The target, glycine cleavage system H protein from Actinomycetota, has the sequence: MNIPEDLMYSADHQWIRVEEDGVIRIGVTDYAQDALGEVVFVDLPEIDLEIEKGNMLGEVESSKSVSEISAPMSGKIIEINDDLEVYPMKINEDPYGEGWICLMRTDGSNPIDVLLDADSYRLILEG

The starting design, a 63-residue minibinder, has the sequence: GPSPSSRAEKRELRRRLRKFSHGERVRLYRFLNYVFDLLKKAGISVDRAKRIVRELAFKIALQ

Predicted structure:
Amino acid sequence: MNIPEDLMYSADHQWIRVEEDGVIRIGVTDYAQDALGEVVFVDLPEIDLEIEKGNMLGEVESSKSVSEISAPMSGKIIEINDDLEVYPMKINEDPYGEGWICLMRTDGSNPIDVLLDADSYRLILEG
Amino acid sequence: GPSPSSRAEKRELRRRLRKFSHGERVRLYRFLNYVFDLLKKAGISVDRAKRIVRELAFKIALQ
Repeated sequence: MNIPEDLMYSADHQWIRVEEDGVIRIGVTDYAQDALGEVVFVDLPEIDLEIEKGNMLGEVESSKSVSEISAPMSGKIIEINDDLEVYPMKINEDPYGEGWICLMRTDGSNPIDVLLDADSYRLILEG
Repeated sequence: GPSPSSRAEKRELRRRLRKFSHGERVRLYRFLNYVFDLLKKAGISVDRAKRIVRELAFKIALQ
């Protein structure tokens, strides 16, 4: 199970890359893509959507189930990965790279105060 | 082309597809992704292939 050390994580199996200017990049983890199975559709959020932590920002439909994507932090959606409209399997093939879902500009919250580091996330997976 | 009308169409299509079972939707999405890939291999631009596939999906969803 691949858990890059340079990312942050949520208990809902999302990865977060902290970028510049208060921006975070959001995707699902290798654990999540494996649990989902073959992803066939992604319902991406609207650009400019303002959303609070924990609310639904999108949806993933796989061969096994339909899963909600929850906002890992509060903020505003500033970009989406349009490639997922036609290449939803990028979530399975490259979850930490081409499988990214959206960019969010946060409301000023510090990711360290809200999110898990790789070691903490690994402990959740190990139970 | 204008992104707002494309996104509105995607939401309406998703709404209509909720009447199908999960298994039916998975089969439909696999089919549509395959058609998109064939159009790309035939030299159709990404934007045009997306529009063709979306139109096909609407025709199927309207029965």

The site combines hydrophobic patches (target V40 and F41; V86, Y87 and P88) with a serine-containing stretch (S62 to S65) and several glutamates (E38, E46, E59, E61 and E85). The binder meets it mainly through helix 2, with basic residues from helices 1 and 3 adding salt bridges. All structures and mutational effects described here come from computation, and none has been measured. Each design is compared with the parent sequence, meaning the best design obtained up to that point.

The first design combines R7->K, R14->E, H22->E and K50->A, and predicted affinity decreases sharply. In the parent, binder R7 pairs with target E46, R14 with target E59 and E61, and K50 rests on target V86. Binder H22 lies against target E61, K64 and S65 and hydrogen bonds to the S62 backbone. The variant cannot be placed reliably, but putting new carboxylates near target E61 plausibly turns attraction into repulsion.

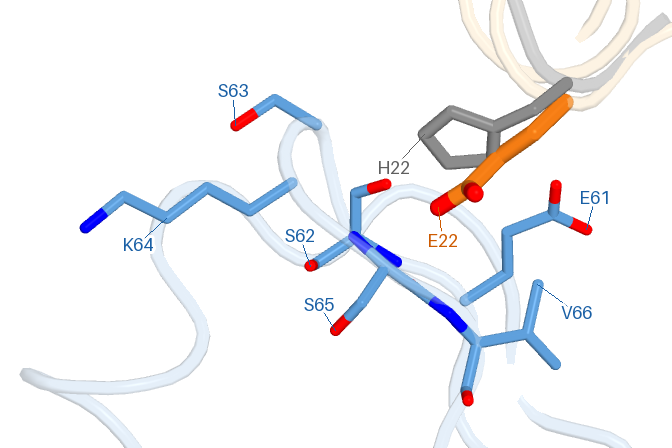
H22->E overlaid on the parent pose, with the old side chain in gray, the new one in orange and target residues E61 to V66 in blue. Throughout, dashed lines are the polar contacts of just the one model drawn; the description keeps to bonds found in a majority of the models.

Together, R7->P, H22->F, R25->E and R30->Q are expected to reduce affinity greatly. The replaced arginines form salt bridges with target E46, E61 and E38, respectively. No dependable complex emerges, and lost charge pairing, a proline in helix 1 and removal of the histidine's hydrogen bond could each contribute.

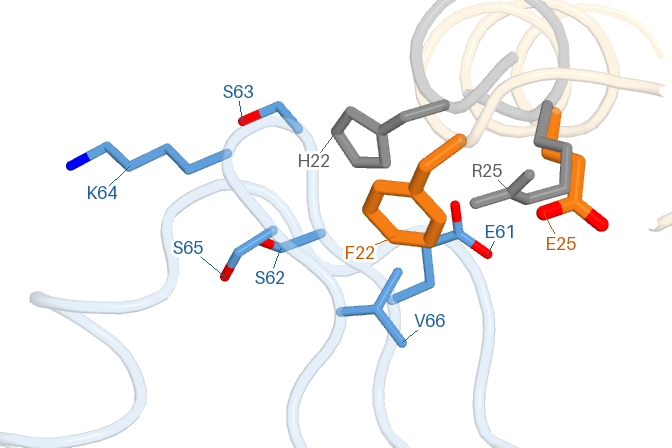
H22->F and R25->E overlaid on the parent pose, beside target E61 to V66.

The set V26->N, Y29->T, R30->L and F36->I is predicted to be very harmful. In the parent, binder V26 contacts target V40 and S63, Y29 covers target V40 and F41, and F36 meets target V86 and Y87. The new binding mode is uncertain. Asparagine and threonine probably cover the hydrophobic strand poorly, and leucine cannot replace the salt bridge to target E38.

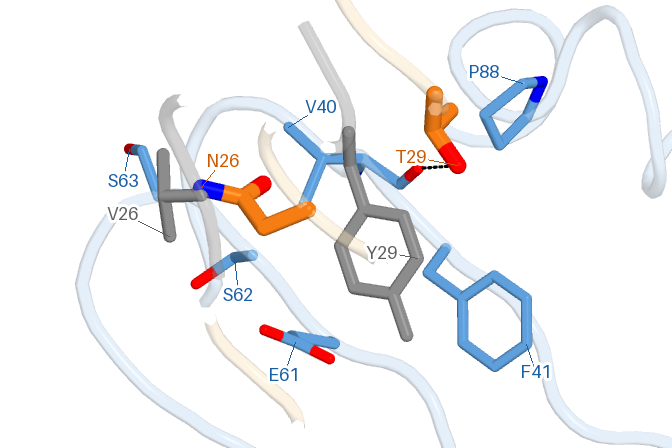
V26->N and Y29->T with target V40, F41, E61 to S63 and P88.

With S3->T, R7->A, F36->H and D37->E, predicted affinity is essentially unchanged, and the parent is kept. Binder A7 gives up the salt bridge to target E46, while H36 retains contact with target V86 but not Y87. Binder E37 only grazes target Y87, and T3 has no lasting partner. Neither R7 nor F36 appears essential, although a new contact between binder K50 and target E85 may offset some loss.

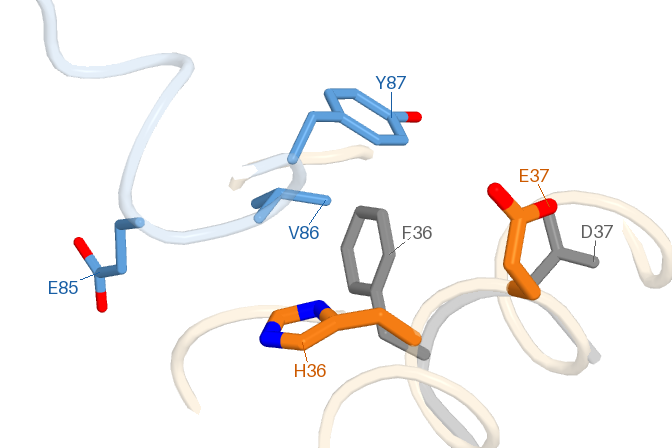
F36->H and D37->E beside target E85, V86 and Y87.

L62->R alone is predicted to be harmless, but offers no gain and is not retained. Neither side chain at this position near the end of helix 3 engages the target consistently, which fits the neutral result.

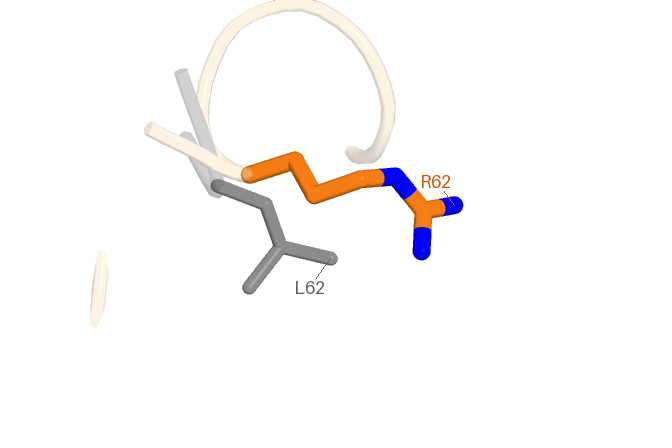
L62->R, with no target residue near enough to be drawn.

The mutation V26->W is expected to reduce affinity severely. The parent valine sits against target V40 and S63. The variant has no trustworthy placement, but an indole may simply be too large for the space between helix 2 and these residues.

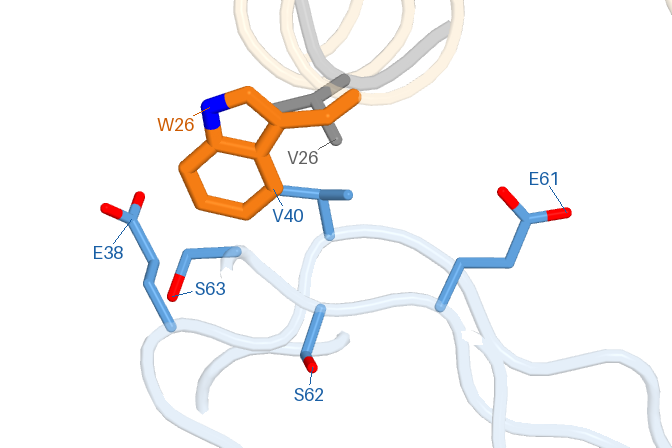
V26->W among target E38, V40 and E61 to S63.

For Y29->L, predicted affinity decreases steeply. The tyrosine lies on target V40 and F41, whereas the leucine variant yields no well-defined complex. Since leucine is also hydrophobic, the reach or flat aromatic face of tyrosine is probably what suits this patch.

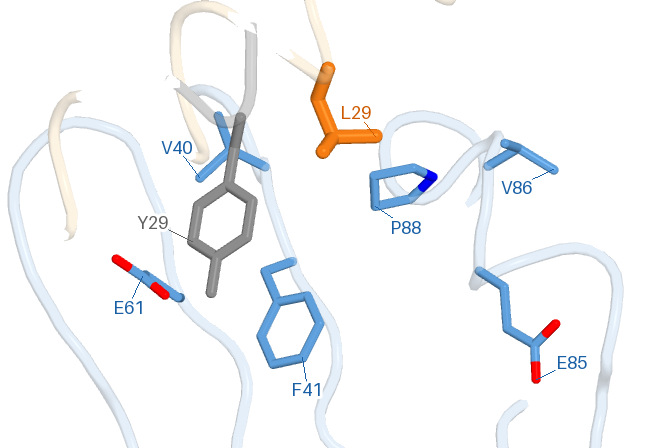
Y29->L with target V40, F41, E61, E85, V86 and P88.

V26->R is predicted to be strongly harmful. Despite the target's nearby glutamates, no reliable arrangement replaces the valine's contacts with target V40 and S63. Taken with the tryptophan result, this suggests that a compact fit matters more here than charge complementarity.

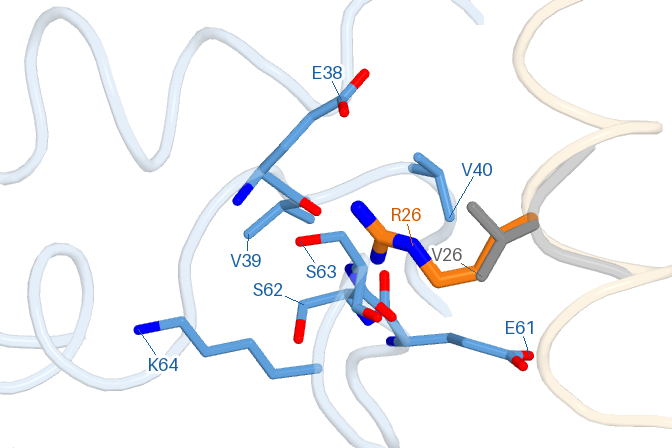
V26->R overlaid on the parent pose, near target E38 to V40 and E61 to K64.

The H22->S design is expected to reduce affinity. Serine only brushes target E61, losing the histidine's packing along target E61, K64 and S65 and its hydrogen bond to the S62 backbone. A polar group alone seems insufficient, presumably because serine is too short to reach the loop.

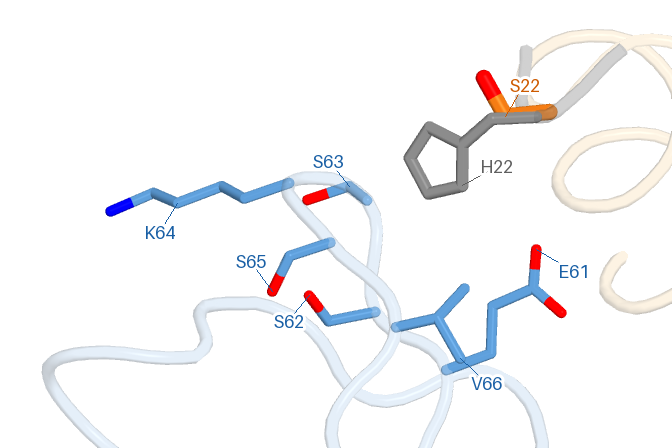
H22->S next to target residues E61 to V66.

Combining S6->E with N33->F leaves predicted affinity about the same, and neither is carried forward. Binder N33 hydrogen bonds to the target V40 backbone and touches P88, while F33 instead leans on target Y87 and M89. Binder R14 also gains a salt bridge to target D43, and position 6 stays unengaged. The contacts gained may roughly balance those lost.

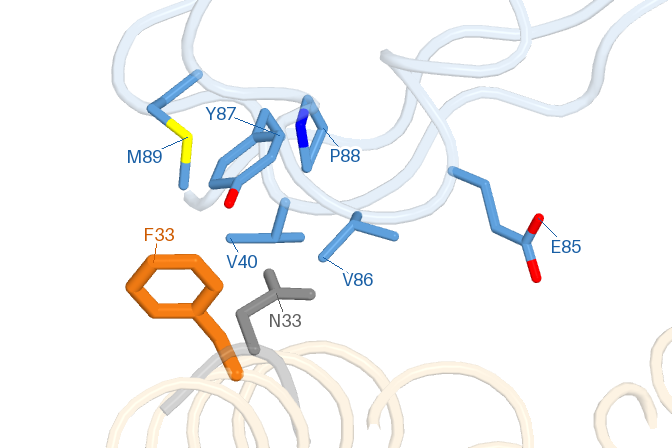
N33->F with target V40 and E85 to M89.

The mutations P2->Q, R7->V, R15->E and K40->R are expected to enhance affinity, and this design becomes the parent sequence. Binder Q2 hydrogen bonds to the backbone of target I47, where proline had no stable contact. Binder V7 still touches target E46 without the salt bridge, and K50 gains a salt bridge to target E85. Binder position 15 remains unengaged, and position 40 still only skims target Y87. The glutamine amide is a plausible source of the gain, though its effect is not isolated.

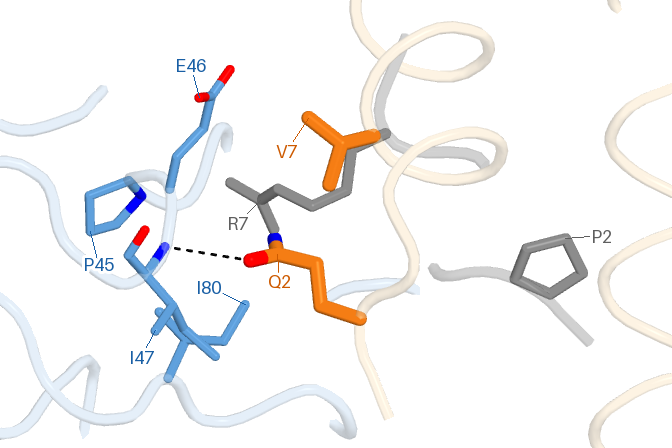
P2->Q and R7->V near target P45, E46, I47 and I80, with the old binder overlaid on the new pose.

When F36->A and D37->L are added, predicted affinity increases, and both pass into the parent sequence. Binder A36 keeps contact with target V86 and Y87, and its backbone now hydrogen bonds to Y87. Binder L37 packs against target Y87 and M89, where aspartate had no steady partner, and R40 settles onto target Y87. Removing the bulky ring may let this end of helix 2 sit closer, while leucine offers the tyrosine a nonpolar neighbor.

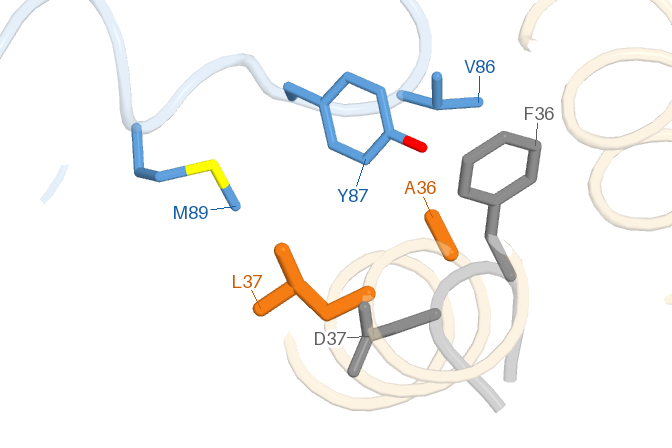
F36->A and D37->L beside target V86, Y87 and M89.

R25->H is predicted to be harmful. Histidine keeps a hydrogen bond to target E61 but loses the arginine's salt bridge and packing there, and binder H22 loses contact with target S65. This glutamate appears to favor a long, positively charged partner.

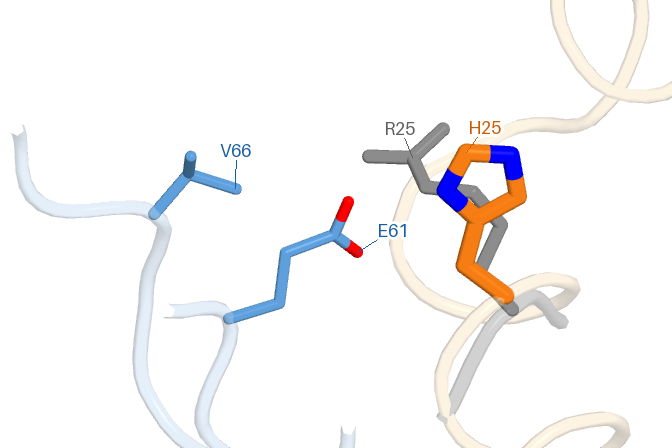
R25->H with target E61 and V66.

On its own, K50->A is expected to enhance affinity, and it joins the parent sequence. The lysine pairs with target D82 and lies against E85 and V86, whereas alanine only grazes the latter residues. Those losses do not explain the gain, but contacts shift elsewhere. Binder Q2 adds a hydrogen bond to the target P45 backbone, K10 pairs with target E85, and R40 reaches target V86, while contacts with target D43 and M89 lapse. The shorter side chain may allow the binder to seat more favorably. The first design also contained this mutation, so its loss probably arose from the accompanying changes.

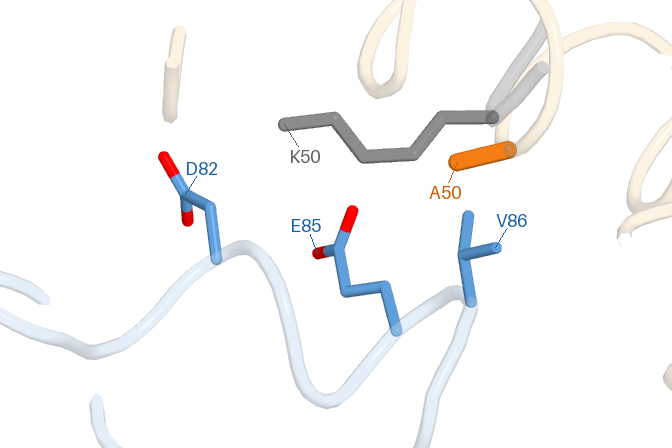
K50->A near target D82, E85 and V86.

With V7->A, H22->R, R25->L and R40->N, predicted affinity decreases greatly. In the parent, binder H22 and R25 hold the target's E61 to S65 stretch, V7 touches target E46, and R40 contacts target V86 and hydrogen bonds to Y87. The variant's position is unresolved, and disturbing several parts of the interface at once may account for the drop.

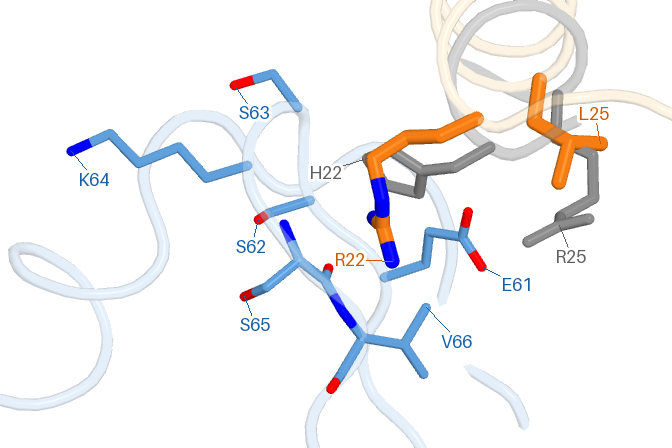
H22->R and R25->L beside target E61 to V66.

A design carrying K10->N, R14->N, H22->L and R40->I is predicted to be highly harmful. Asparagines cannot reproduce the salt bridges from binder K10 to target E85 and from binder R14 to target E59 and E61. Nor can the aliphatic side chains hydrogen bond to target S62 and Y87. With no credible model of the complex, these remain likely causes only.

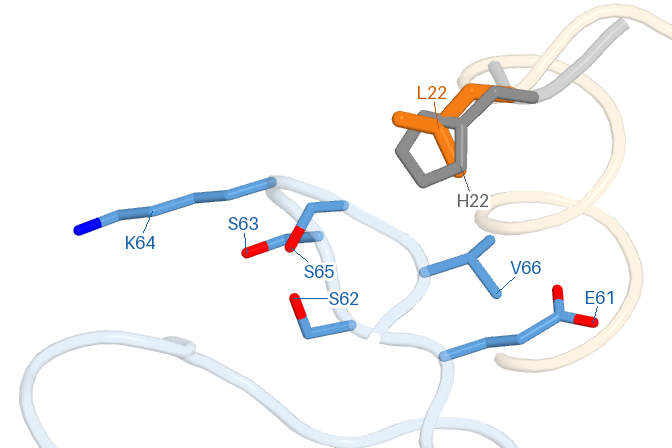
H22->L with target residues E61 to V66.

The combination Q2->P, V7->R, A50->K and A57->K is expected to reduce affinity markedly. Binder R7 and K50 recover salt bridges to target E46 and D82, and K57 scarcely reaches target F41. However, proline loses the glutamine's hydrogen bonds to target P45 and I47 and its packing against E46, I47 and I80. The backbone hydrogen bond from binder G1 to target D82 also disappears. The restored charge pairs apparently do not make up for releasing the N terminus.

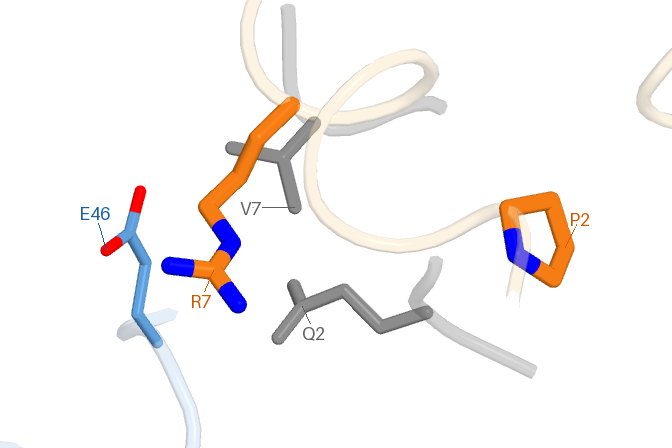
Q2->P and V7->R near target E46, with the old binder overlaid on the new pose.

For Q2->M, V7->R, L37->M and D47->H, predicted affinity decreases. Binder M2, which lacks a side-chain amide, leaves the target's P45 to I47 loop for a glancing contact with E85, and binder G1 again lets go of target D82. Binder M37 loses the leucine's packing on target Y87. These losses seem to outweigh the salt bridge from binder R7 to target E46 and the contact of binder H47 with target D82.

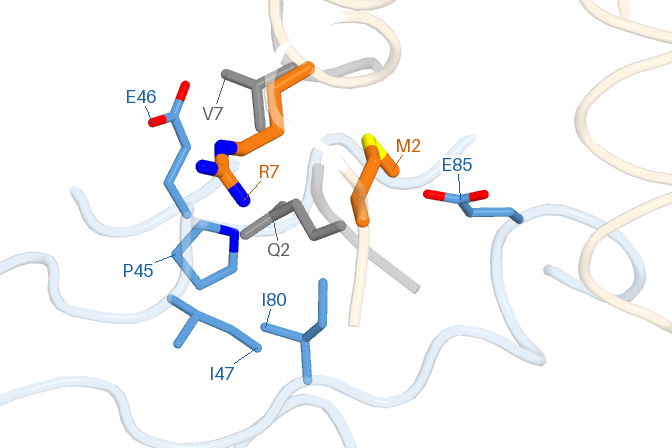
Q2->M and V7->R with target P45 to I47, I80 and E85.

G1->S is predicted to be harmless, with no clear benefit, so the parent stands. The hydrogen bond to target D82 persists, as is reasonable for a contact made through the binder's backbone. Binder Q2 loses its bond to target P45, while Y29 gains contact with target E61.

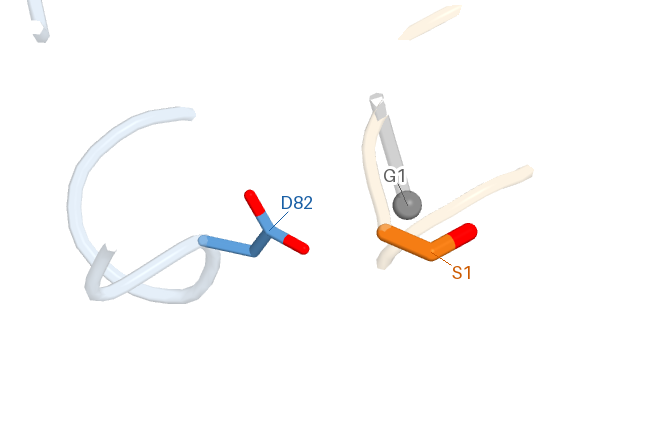
G1->S beside target D82.

The best design overall carries P2->Q, R7->V, R15->E, F36->A, D37->L, K40->R and K50->A. Its interface is modelled with confidence, and its predicted affinity is far higher than that of the starting design. Its sequence is: GQSPSSVAEKRELRERLRKFSHGERVRLYRFLNYVALLLRKAGISVDRAARIVRELAFKIALQ

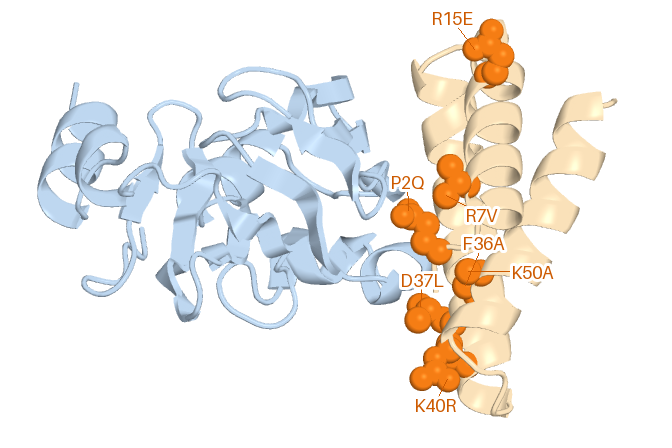
The whole final complex, with the target in pale blue, the binder in pale orange and side chains that differ from the start as orange spheres.

The predictions favor a binder whose helix 2 fits closely over target V40, F41 and the E61 to S65 stretch. Single mutations give the clearest support for this core: histidine at binder position 22 for the S62 backbone, arginine at 25 for E61, a compact valine at 26, and an aromatic tyrosine at 29. Around it, the favored design keeps binder K10, R11, R14 and R30 paired with target glutamates, although their separate contributions are untested.

At the edges, the predictions favor alanine over lysine at binder position 50. Combined mutations also support glutamine at 2 to bond with the target's P45 and I47 backbone, and a small residue at 36 with leucine at 37 and arginine at 40 against target V86 and Y87. They disfavor bulk at 26, loss of the ring at 29, shorter side chains at 22 or 25 and, probably, acidic residues facing target E61. Although the site is acidic, an extra salt bridge does not ensure higher predicted affinity, and the best design does without those offered by positions 7 and 50.